# Reading a nanobody interface on a LytTR family regulator

The target is a LytTR family transcriptional regulator from Syntrophales, possibly a single domain of it. The site spans helices, strands and loops, mixing aromatic and aliphatic side chains with polar ones.

Target sequence: MPKKSIKELSQELEPNQFWQIHRSTIVNVSKIENVSRSLTGRGILKLKNRPDSLTVSRQYLYLFKQM

Starting nanobody (VHH): EVQLVESGGGVVQPGGSLRLSCVASRITGDLIAVAWYRQTPGNQRDWLATILLGGRTRYADSVKGRFTVSRDNAKNTVYLQMNSLRPEDTALYYCRDLTRDYWGQGTLVTVSS

Folding the sequences together gives this model.
């Protein structure tokens, strides 16, 4: 099977909801509880109903630039 | 009570333009992701466009080039600028907060000659 890039996967899934936030990470924005900044300036996505968070790399911060 | 309110719908001739607004009231936090949809009687709601907190957008092919979504974060408002309107664009238009899964009540757009 041909491999797909993360960007291609995000557009083939429901493009209204699935967005790349890291070179290797796609998030469903409907699962985000809130967005904040780390002490190092990276974005942190708190997820609904989960104890863990996702990191938004600096090159993808523009998705949430008001953080 | 948290709610989204759409406005700006109305009757317009083919080729005309309208600007819809979606104002969020009584929310806590940011509007992280907002999408516009439309619905005709007897059909599912069709996704049109999404805008994220940082202003990045995506559009459905059916409206790309004619519709533009934008936002004013200070006012908790998202806009849909609709140009080159066609009779097929006649529908009830909804905004949706994708993270909170709230829908507005809709604003009617009628394009008729």
């Amino acid at each position: 099977m041909p491999k797909k890039s993360i960007k291609e996967l995000s557009q083939e899934l429901e493009p209204n909801q699935f967005w790349q936030i890291h070179r290797s990470t796609i998030v469903n924005v409907s699962k985000i509880e809130n967005v904040s900044r780390s002490l190092t300036g990276r974005g942190i996505l708190k997820l609904k109903n989960r104890p863990d968070s996702l990191t938004v790399s600096r090159q993808y911060l523009y998705l949430f630039k008001q953080m | 009570e948290v709610q989204l309110v759409e406005s700006g719908g109305g009757v317009v001739q083919p080729g005309g333009s309208l600007r819809l607004s979606c104002v969020a009231s009584r929310i806590t936090g940011d509007l992280i992701a907002v999408a516009w949809y439309r619905q005709t009687p007897g059909n599912q709601r069709d996704w049109l466009a999404t805008i994220l907190l940082g202003g990045r957008t995506r559009y459905a092919d059916s409206v790309k080039g004619r519709f533009t979504v934008s936002r004013d974060n200070a006012k908790n408002t998202v806009y849909l600028q609709m140009n080159s309107l066609r009779p097929e664009d006649t529908a009830l238009y909804y905004c949706r907060d994708l993270t909170r899964d709230y829908w507005g009540q809709g604003t009617l757009v009628t394009v008729s000659s």

Nothing here is measured in the laboratory: all structures and binding outcomes are computed. Residues are numbered sequentially along each chain, without an antibody numbering scheme. Every edit is made to the binder, on the best version so far, called the working design.

## CDR2 and its neighbours

Does R56T, in CDR2, leave the nanobody binding better or worse than the starting design?

Prediction: far better. The starting nanobody cannot be placed reliably on the target, whereas this design settles with T56 against target W19, Y62 and L63. Threonine is short and carries a methyl group, so it plausibly suits this largely nonpolar patch better than long, charged arginine. R56T is carried forward.

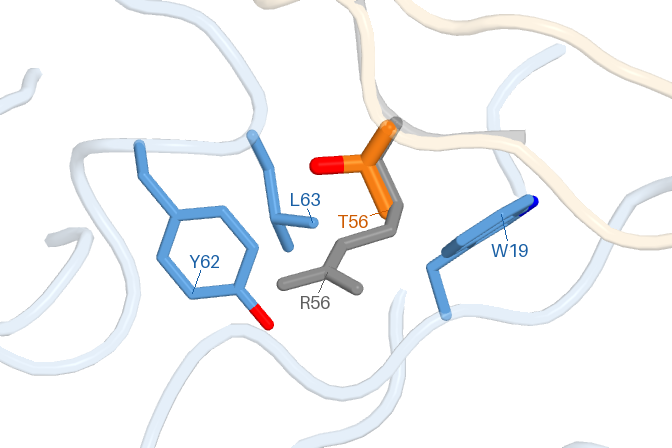
R56T beside target W19, Y62 and L63, with the old side chain gray, the new one orange and target residues blue. Dashes in these pictures mark polar contacts in a single prediction; the description keeps to bonds found in a majority of the models.

Is the target held more firmly after T50F + R96K, in CDR2 and CDR3?

Prediction: no, far less firmly. In the working design, T50 hydrogen-bonds to the backbone of target N16 and rests against W19, while binder R96 grazes target N16 and Q17. The edited binder has no dependable placement. Phenylalanine removes the hydroxyl and adds bulk, but its effect cannot be separated from the lysine's. Neither edit is kept.

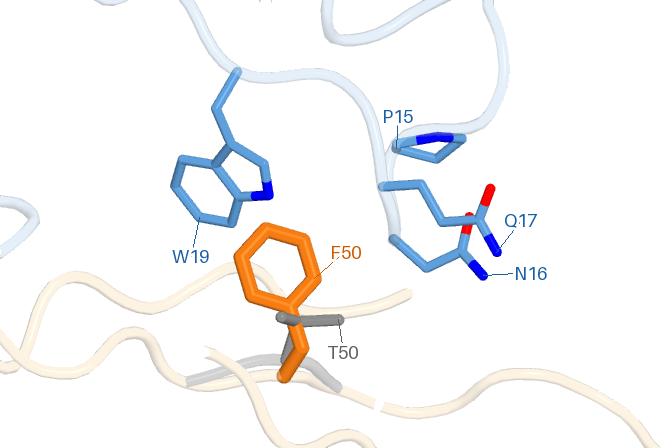
T50F overlaid on the earlier pose, near target P15, N16, Q17 and W19.

Would you agree that A33I + T50W, in CDR1 and CDR2, makes a better binder?

Prediction: disagree; it binds far worse. Binder A33 normally meets target V29, and binder T50 lies by target N16 and W19. With both enlarged, no convincing complex forms, perhaps because these positions lack the room. The working design stands.

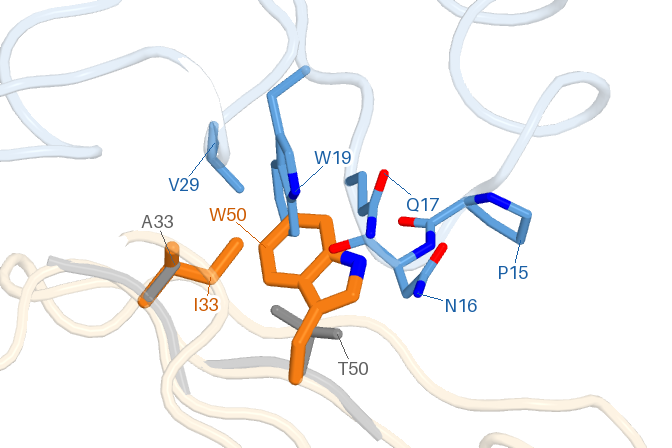
T50W and A33I overlaid on the earlier pose, near target N16, W19 and V29.

After I32L + L53K + G54Q, across CDR1 and CDR2, does binding go down?

Prediction: yes, sharply. Beforehand, binder I32 sits against the target's I32, N34, V35 and F64. Binder L53 lies on target F64 and Q66, and binder G54 shares a backbone-to-backbone hydrogen bond with target L63. Afterwards the arrangement is uncertain. Shape, charge and backbone freedom all change together, so no single edit takes the blame, and all are dropped.

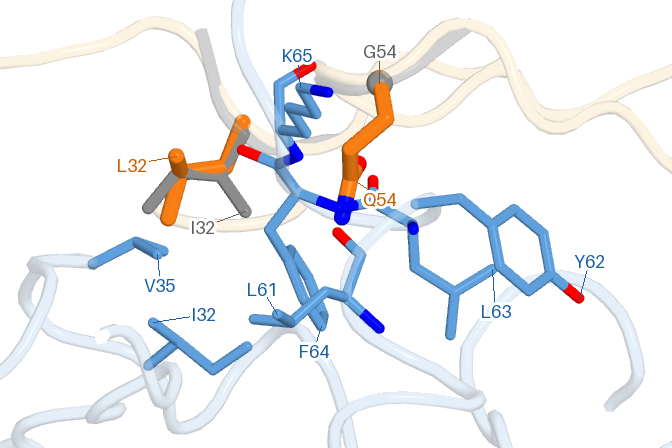
I32L and G54Q overlaid on the earlier pose, near target I32, V35, L63 and F64.

Is binding better or worse with A33I + T50N + T56Q?

Prediction: far worse. The design loses its defined position, leaving no assurance of the contacts from binder A33 to target V29, or from the two CDR2 threonines to target N16, W19, Y62 and L63. Trading threonine's methyl groups for polar amides may spoil the packing, though isoleucine at 33 could also be responsible. None is retained.

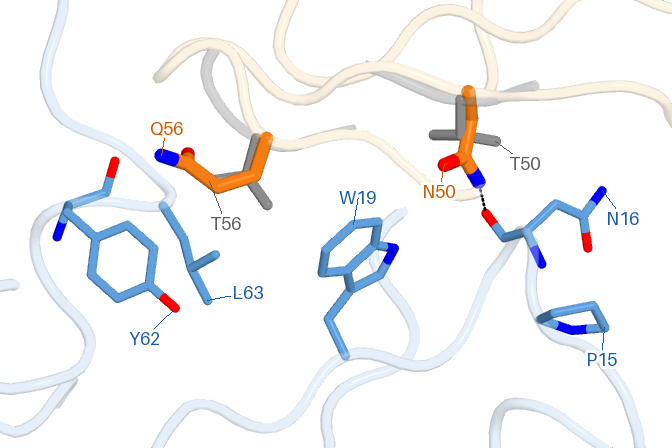
T56Q and T50N with target P15, N16, W19, Y62 and L63.

Does G54F alone, in CDR2, give a firmer hold on the target?

Prediction: no, a much weaker one. This single edit is enough to leave the binder without a reliable docking position. Glycine allows close approach and backbone angles that other residues find costly, and either property could be what permits its hydrogen bond to target L63. G54 stays.

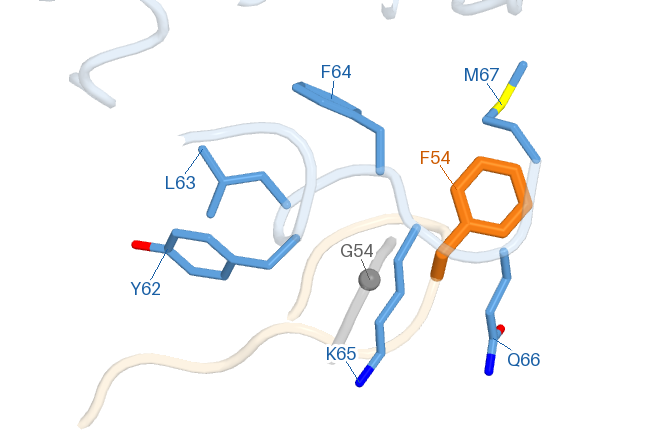
G54F beside the target stretch from Y62 to M67.

Suppose someone calls D30G + L53Y + T57S, in CDR1 and CDR2, an improvement. Do you agree?

Prediction: disagree; it binds worse. Binder Y53 keeps leucine's contacts with target F64 and Q66 and reaches K65 and M67 too, while binder T50 gains packing against target N16. However, G30 gives up aspartate's faint touch on target Q66, and binder I32 loses target N34. Binder S57 skims target W19 as threonine does. A wider reach evidently need not improve a design, and these edits are set aside.

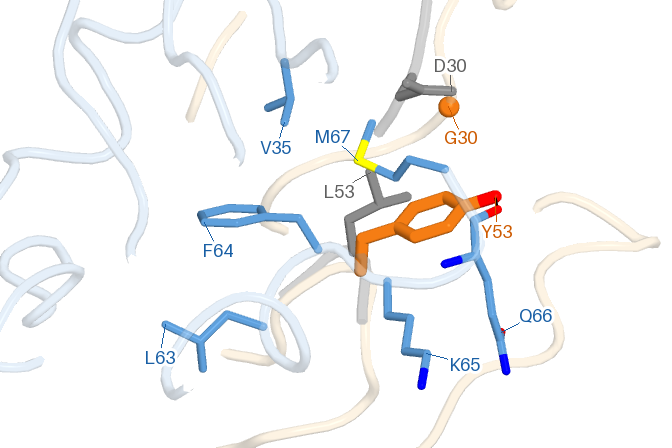
L53Y and D30G with target V35 and the stretch from L63 to M67.

## CDR3 and the adjoining surface

Does binding fall after T57A + L98F, in CDR2 and CDR3?

Prediction: no, it rises. Where binder L98 meets only target V29, F98 lies against Q17, V29 and S30, and its backbone hydrogen-bonds to target K48. Binder T50 also gains packing with target N16, and binder L52 with target F64. Position 57 still only brushes target W19. The broader ring is a tempting explanation, but the edits are not tested separately here. Both enter the working design.

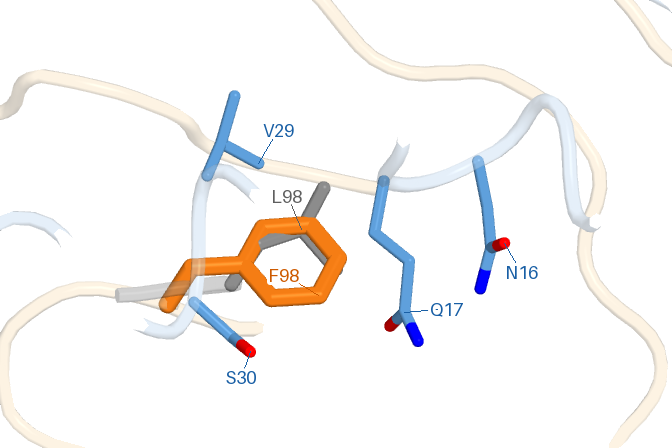
L98F with target N16, Q17, V29 and S30.

Does I32L + F98L, in CDR1 and CDR3, bind better or worse than this working design?

Prediction: worse. Binder L32 keeps target I32 and V35 but loses N34 and F64, suggesting that the position of the side chain's branch matters. Binder L98 retreats to target V29 alone, and binder L52 parts from target F64. Either edit could contribute, and neither is adopted.

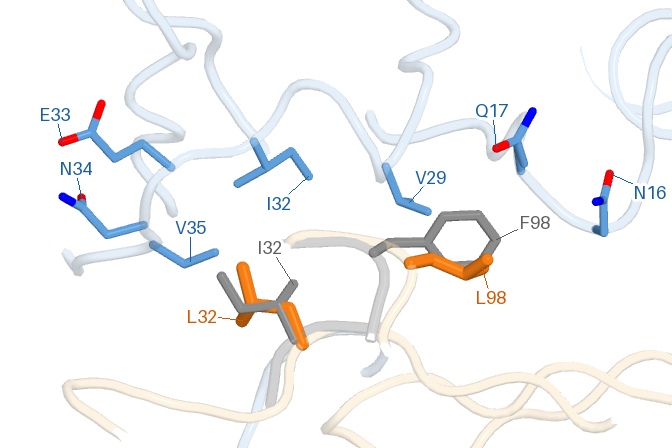
I32L and F98L with target Q17, V29, I32, N34 and V35.

Is the target bound more firmly with T50M + G55S + F98L, in CDR2 and CDR3?

Prediction: yes, more firmly. M50 gives up threonine's hydrogen bond but still lies against target N16 and W19, where a flexible, nonpolar chain may fit well. Position 55 makes no lasting target contact before or after, and L98 retains only target Q17.

Elsewhere, binder R58 gains a hydrogen bond to the backbone of target N16, and binder L52 trades target F64 for V29. The binder's framework loses a hydrogen bond from Y37 to target N16 and a contact from W47 to target P15. These mixed changes single out no cause. All three edits are carried forward, returning position 98 to leucine.

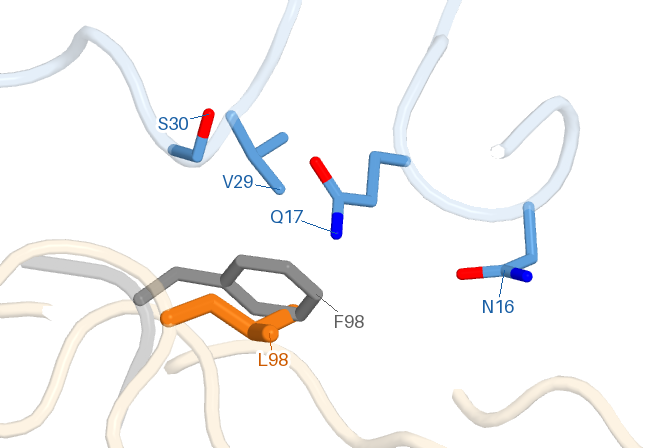
F98L with target N16, Q17, V29 and S30.

## Around target W19 and L63

Is it fair to say that A33L + G54I + A57Y, in CDR1 and CDR2, makes a better binder?

Prediction: no, a far worse one. Small residues facing target V29, L63 and W19, respectively, all become bulky, and the complex is no longer well defined. Losing G54 may be enough, judging by G54F, although the other edits could add to the cost. The working design is unchanged.

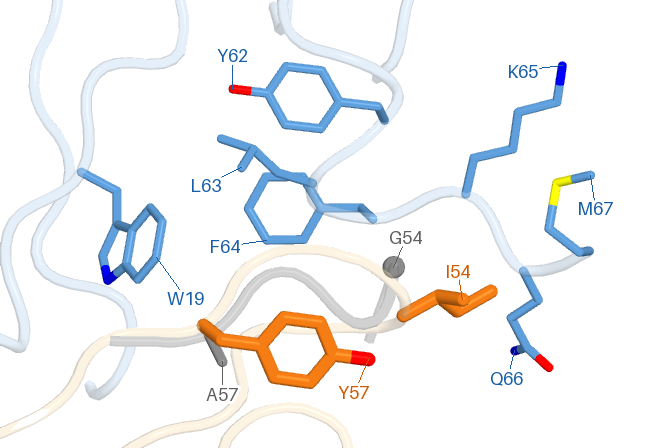
G54I and A57Y overlaid on the earlier pose, near target W19 and Y62 to M67.

With L52F + R58F + L98Y, in CDR2 and CDR3, does binding drop?

Prediction: yes, steeply. In the working design, L52 nestles among target W19, V29 and L63, and binder L98 meets target Q17. Binder R58 lies along target W19 and hydrogen-bonds to the backbones of N16 and F18. The aromatic version finds no trustworthy placement. A phenylalanine side chain cannot supply arginine's hydrogen bonds, and the rings may also crowd the interface. All three edits are discarded.

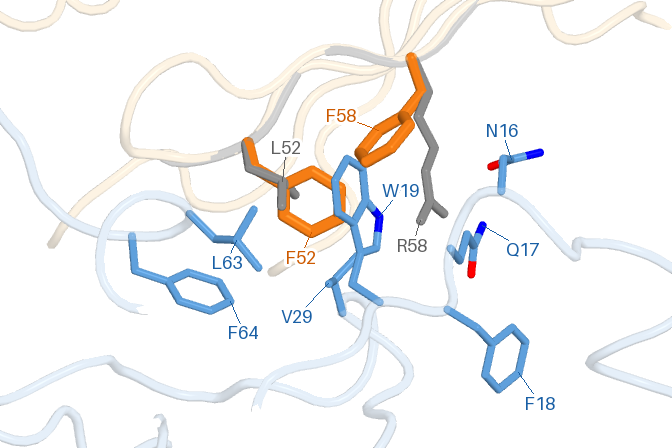
R58F and L52F overlaid on the earlier pose, near target N16, F18, W19, V29 and L63.

With T56N, in CDR2, how does the nanobody's hold on the target compare with the working design's?

Prediction: it is weaker. Asparagine touches the same target residues, W19, Y62 and L63, so the contacts alone do not explain the difference. Threonine's branched, partly nonpolar shape may match them better than an amide does, which would also fit its advantage over arginine. T56 remains.

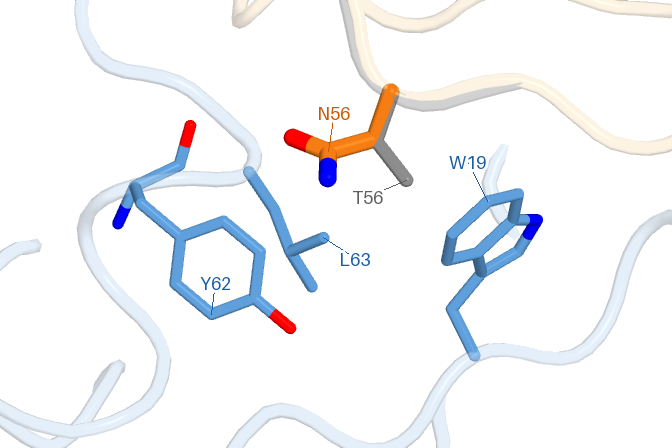
T56N with target W19, Y62 and L63.

## Across the binding loops

Does G54I + T99I, in CDR2 and CDR3, tighten the hold on the target?

Prediction: no, it loosens it greatly. Both original residues hydrogen-bond through their backbones, G54 to target L63 and T99 to target K48. Isoleucine has the same backbone groups, yet the design has no clear bound arrangement. A side chain can alter which shapes a loop adopts, a likely problem at 54, while the separate effect of T99I is unknown. Neither is kept.

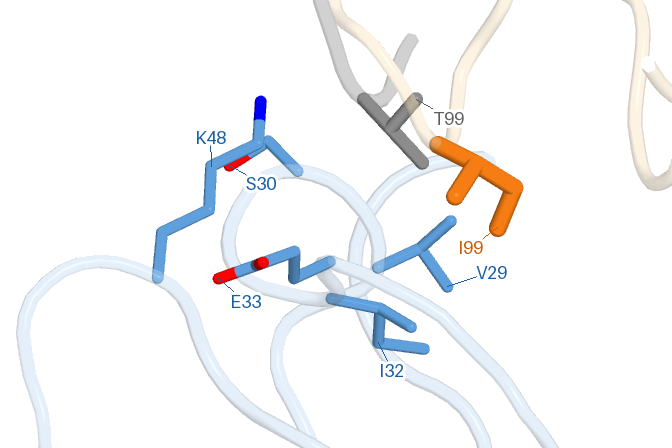
T99I with target V29, S30, I32, E33 and K48.

Would you accept the claim that R96I, in CDR3, improves the binder?

Prediction: no, it binds far worse. R96 only brushes target E14 and Q17. Isoleucine makes no persistent target contact, and binder L98 loses target Q17 as well. Such light contacts hardly explain so large an effect. Arginine may offer a favorable charge near target E14 or support the shape of CDR3, and it stays.

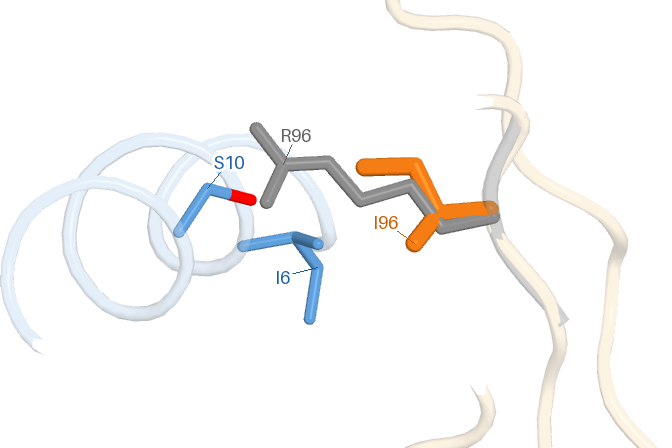
R96I with the old binder overlaid on the new pose, near target I6 and S10.

Does binding decline after L53F + G54T, neighbours in CDR2?

Prediction: yes, by a wide margin. The working design sets L53 against target F64 and Q66, next to the backbone bond from binder G54 to target L63. The edited binder cannot be positioned with any certainty. Threonine may restrict a turn that needs glycine, though the new ring could contribute. Both edits are left behind.

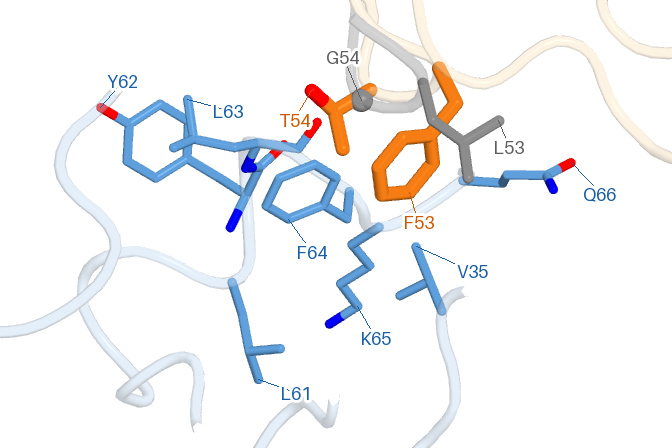
G54T and L53F overlaid on the earlier pose, near target V35, L63, F64 and Q66.

Is binding better or worse with I32V + G54L + L98S, one edit in each CDR?

Prediction: far worse. Valine shortens the side chain facing target I32, N34, V35 and F64, serine removes the leucine surface beside target Q17, and G54L adds bulk by target L63. No reliable complex emerges. This matches the other designs that replace G54, without isolating that edit, and the working design stands.

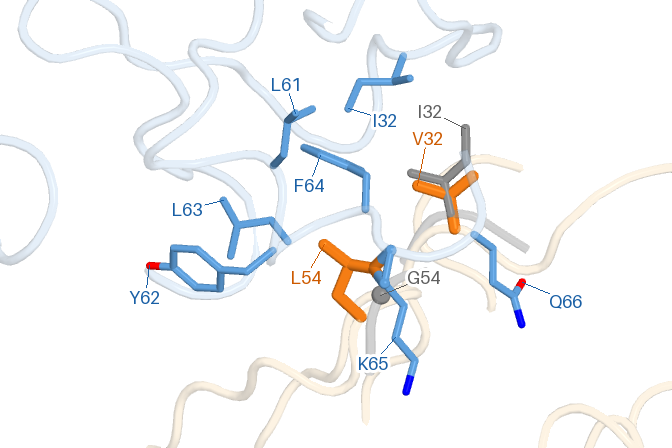
G54L and I32V with target I32 and the stretch from L61 to Q66.

## The whole interface

The best design carries T50M + G55S + R56T + T57A and is predicted to bind far better than the start, with a confidently modelled interface.

Final sequence: EVQLVESGGGVVQPGGSLRLSCVASRITGDLIAVAWYRQTPGNQRDWLAMILLGSTARYADSVKGRFTVSRDNAKNTVYLQMNSLRPEDTALYYCRDLTRDYWGQGTLVTVSS

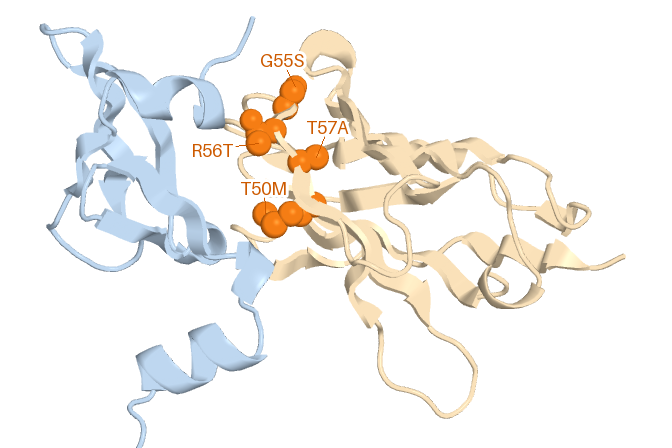
The final complex, with the target pale blue, the binder pale orange and side chains that differ from the start as orange spheres.

The predictions favor a binder whose CDR2 covers target W19 and the Y62 to F64 stretch. Single edits give the clearest preferences: compact threonine at 56 over arginine or asparagine, glycine at 54 beside the backbone of target L63, and arginine over isoleucine at 96 in CDR3.

Evidence elsewhere comes from combined edits and modelled contacts. It favors aliphatic side chains at binder 32, 50, 52 and 53, with isoleucine at 32 reaching target V35 and F64. It also favors a small alanine at 33 against target V29, and arginine at 58 to hydrogen-bond with the target backbone at N16 and F18. Binder D30 and the T99 backbone add hydrogen bonds to target Q66 and K48, respectively, and framework W47 rests on target N16. Both leucine and phenylalanine at 98 appear in improved designs.

Above all, the predictions argue against replacing G54. They also caution, less directly, against aromatic rings at 50, larger residues at 33, and judging an edit only by how much of the target it touches.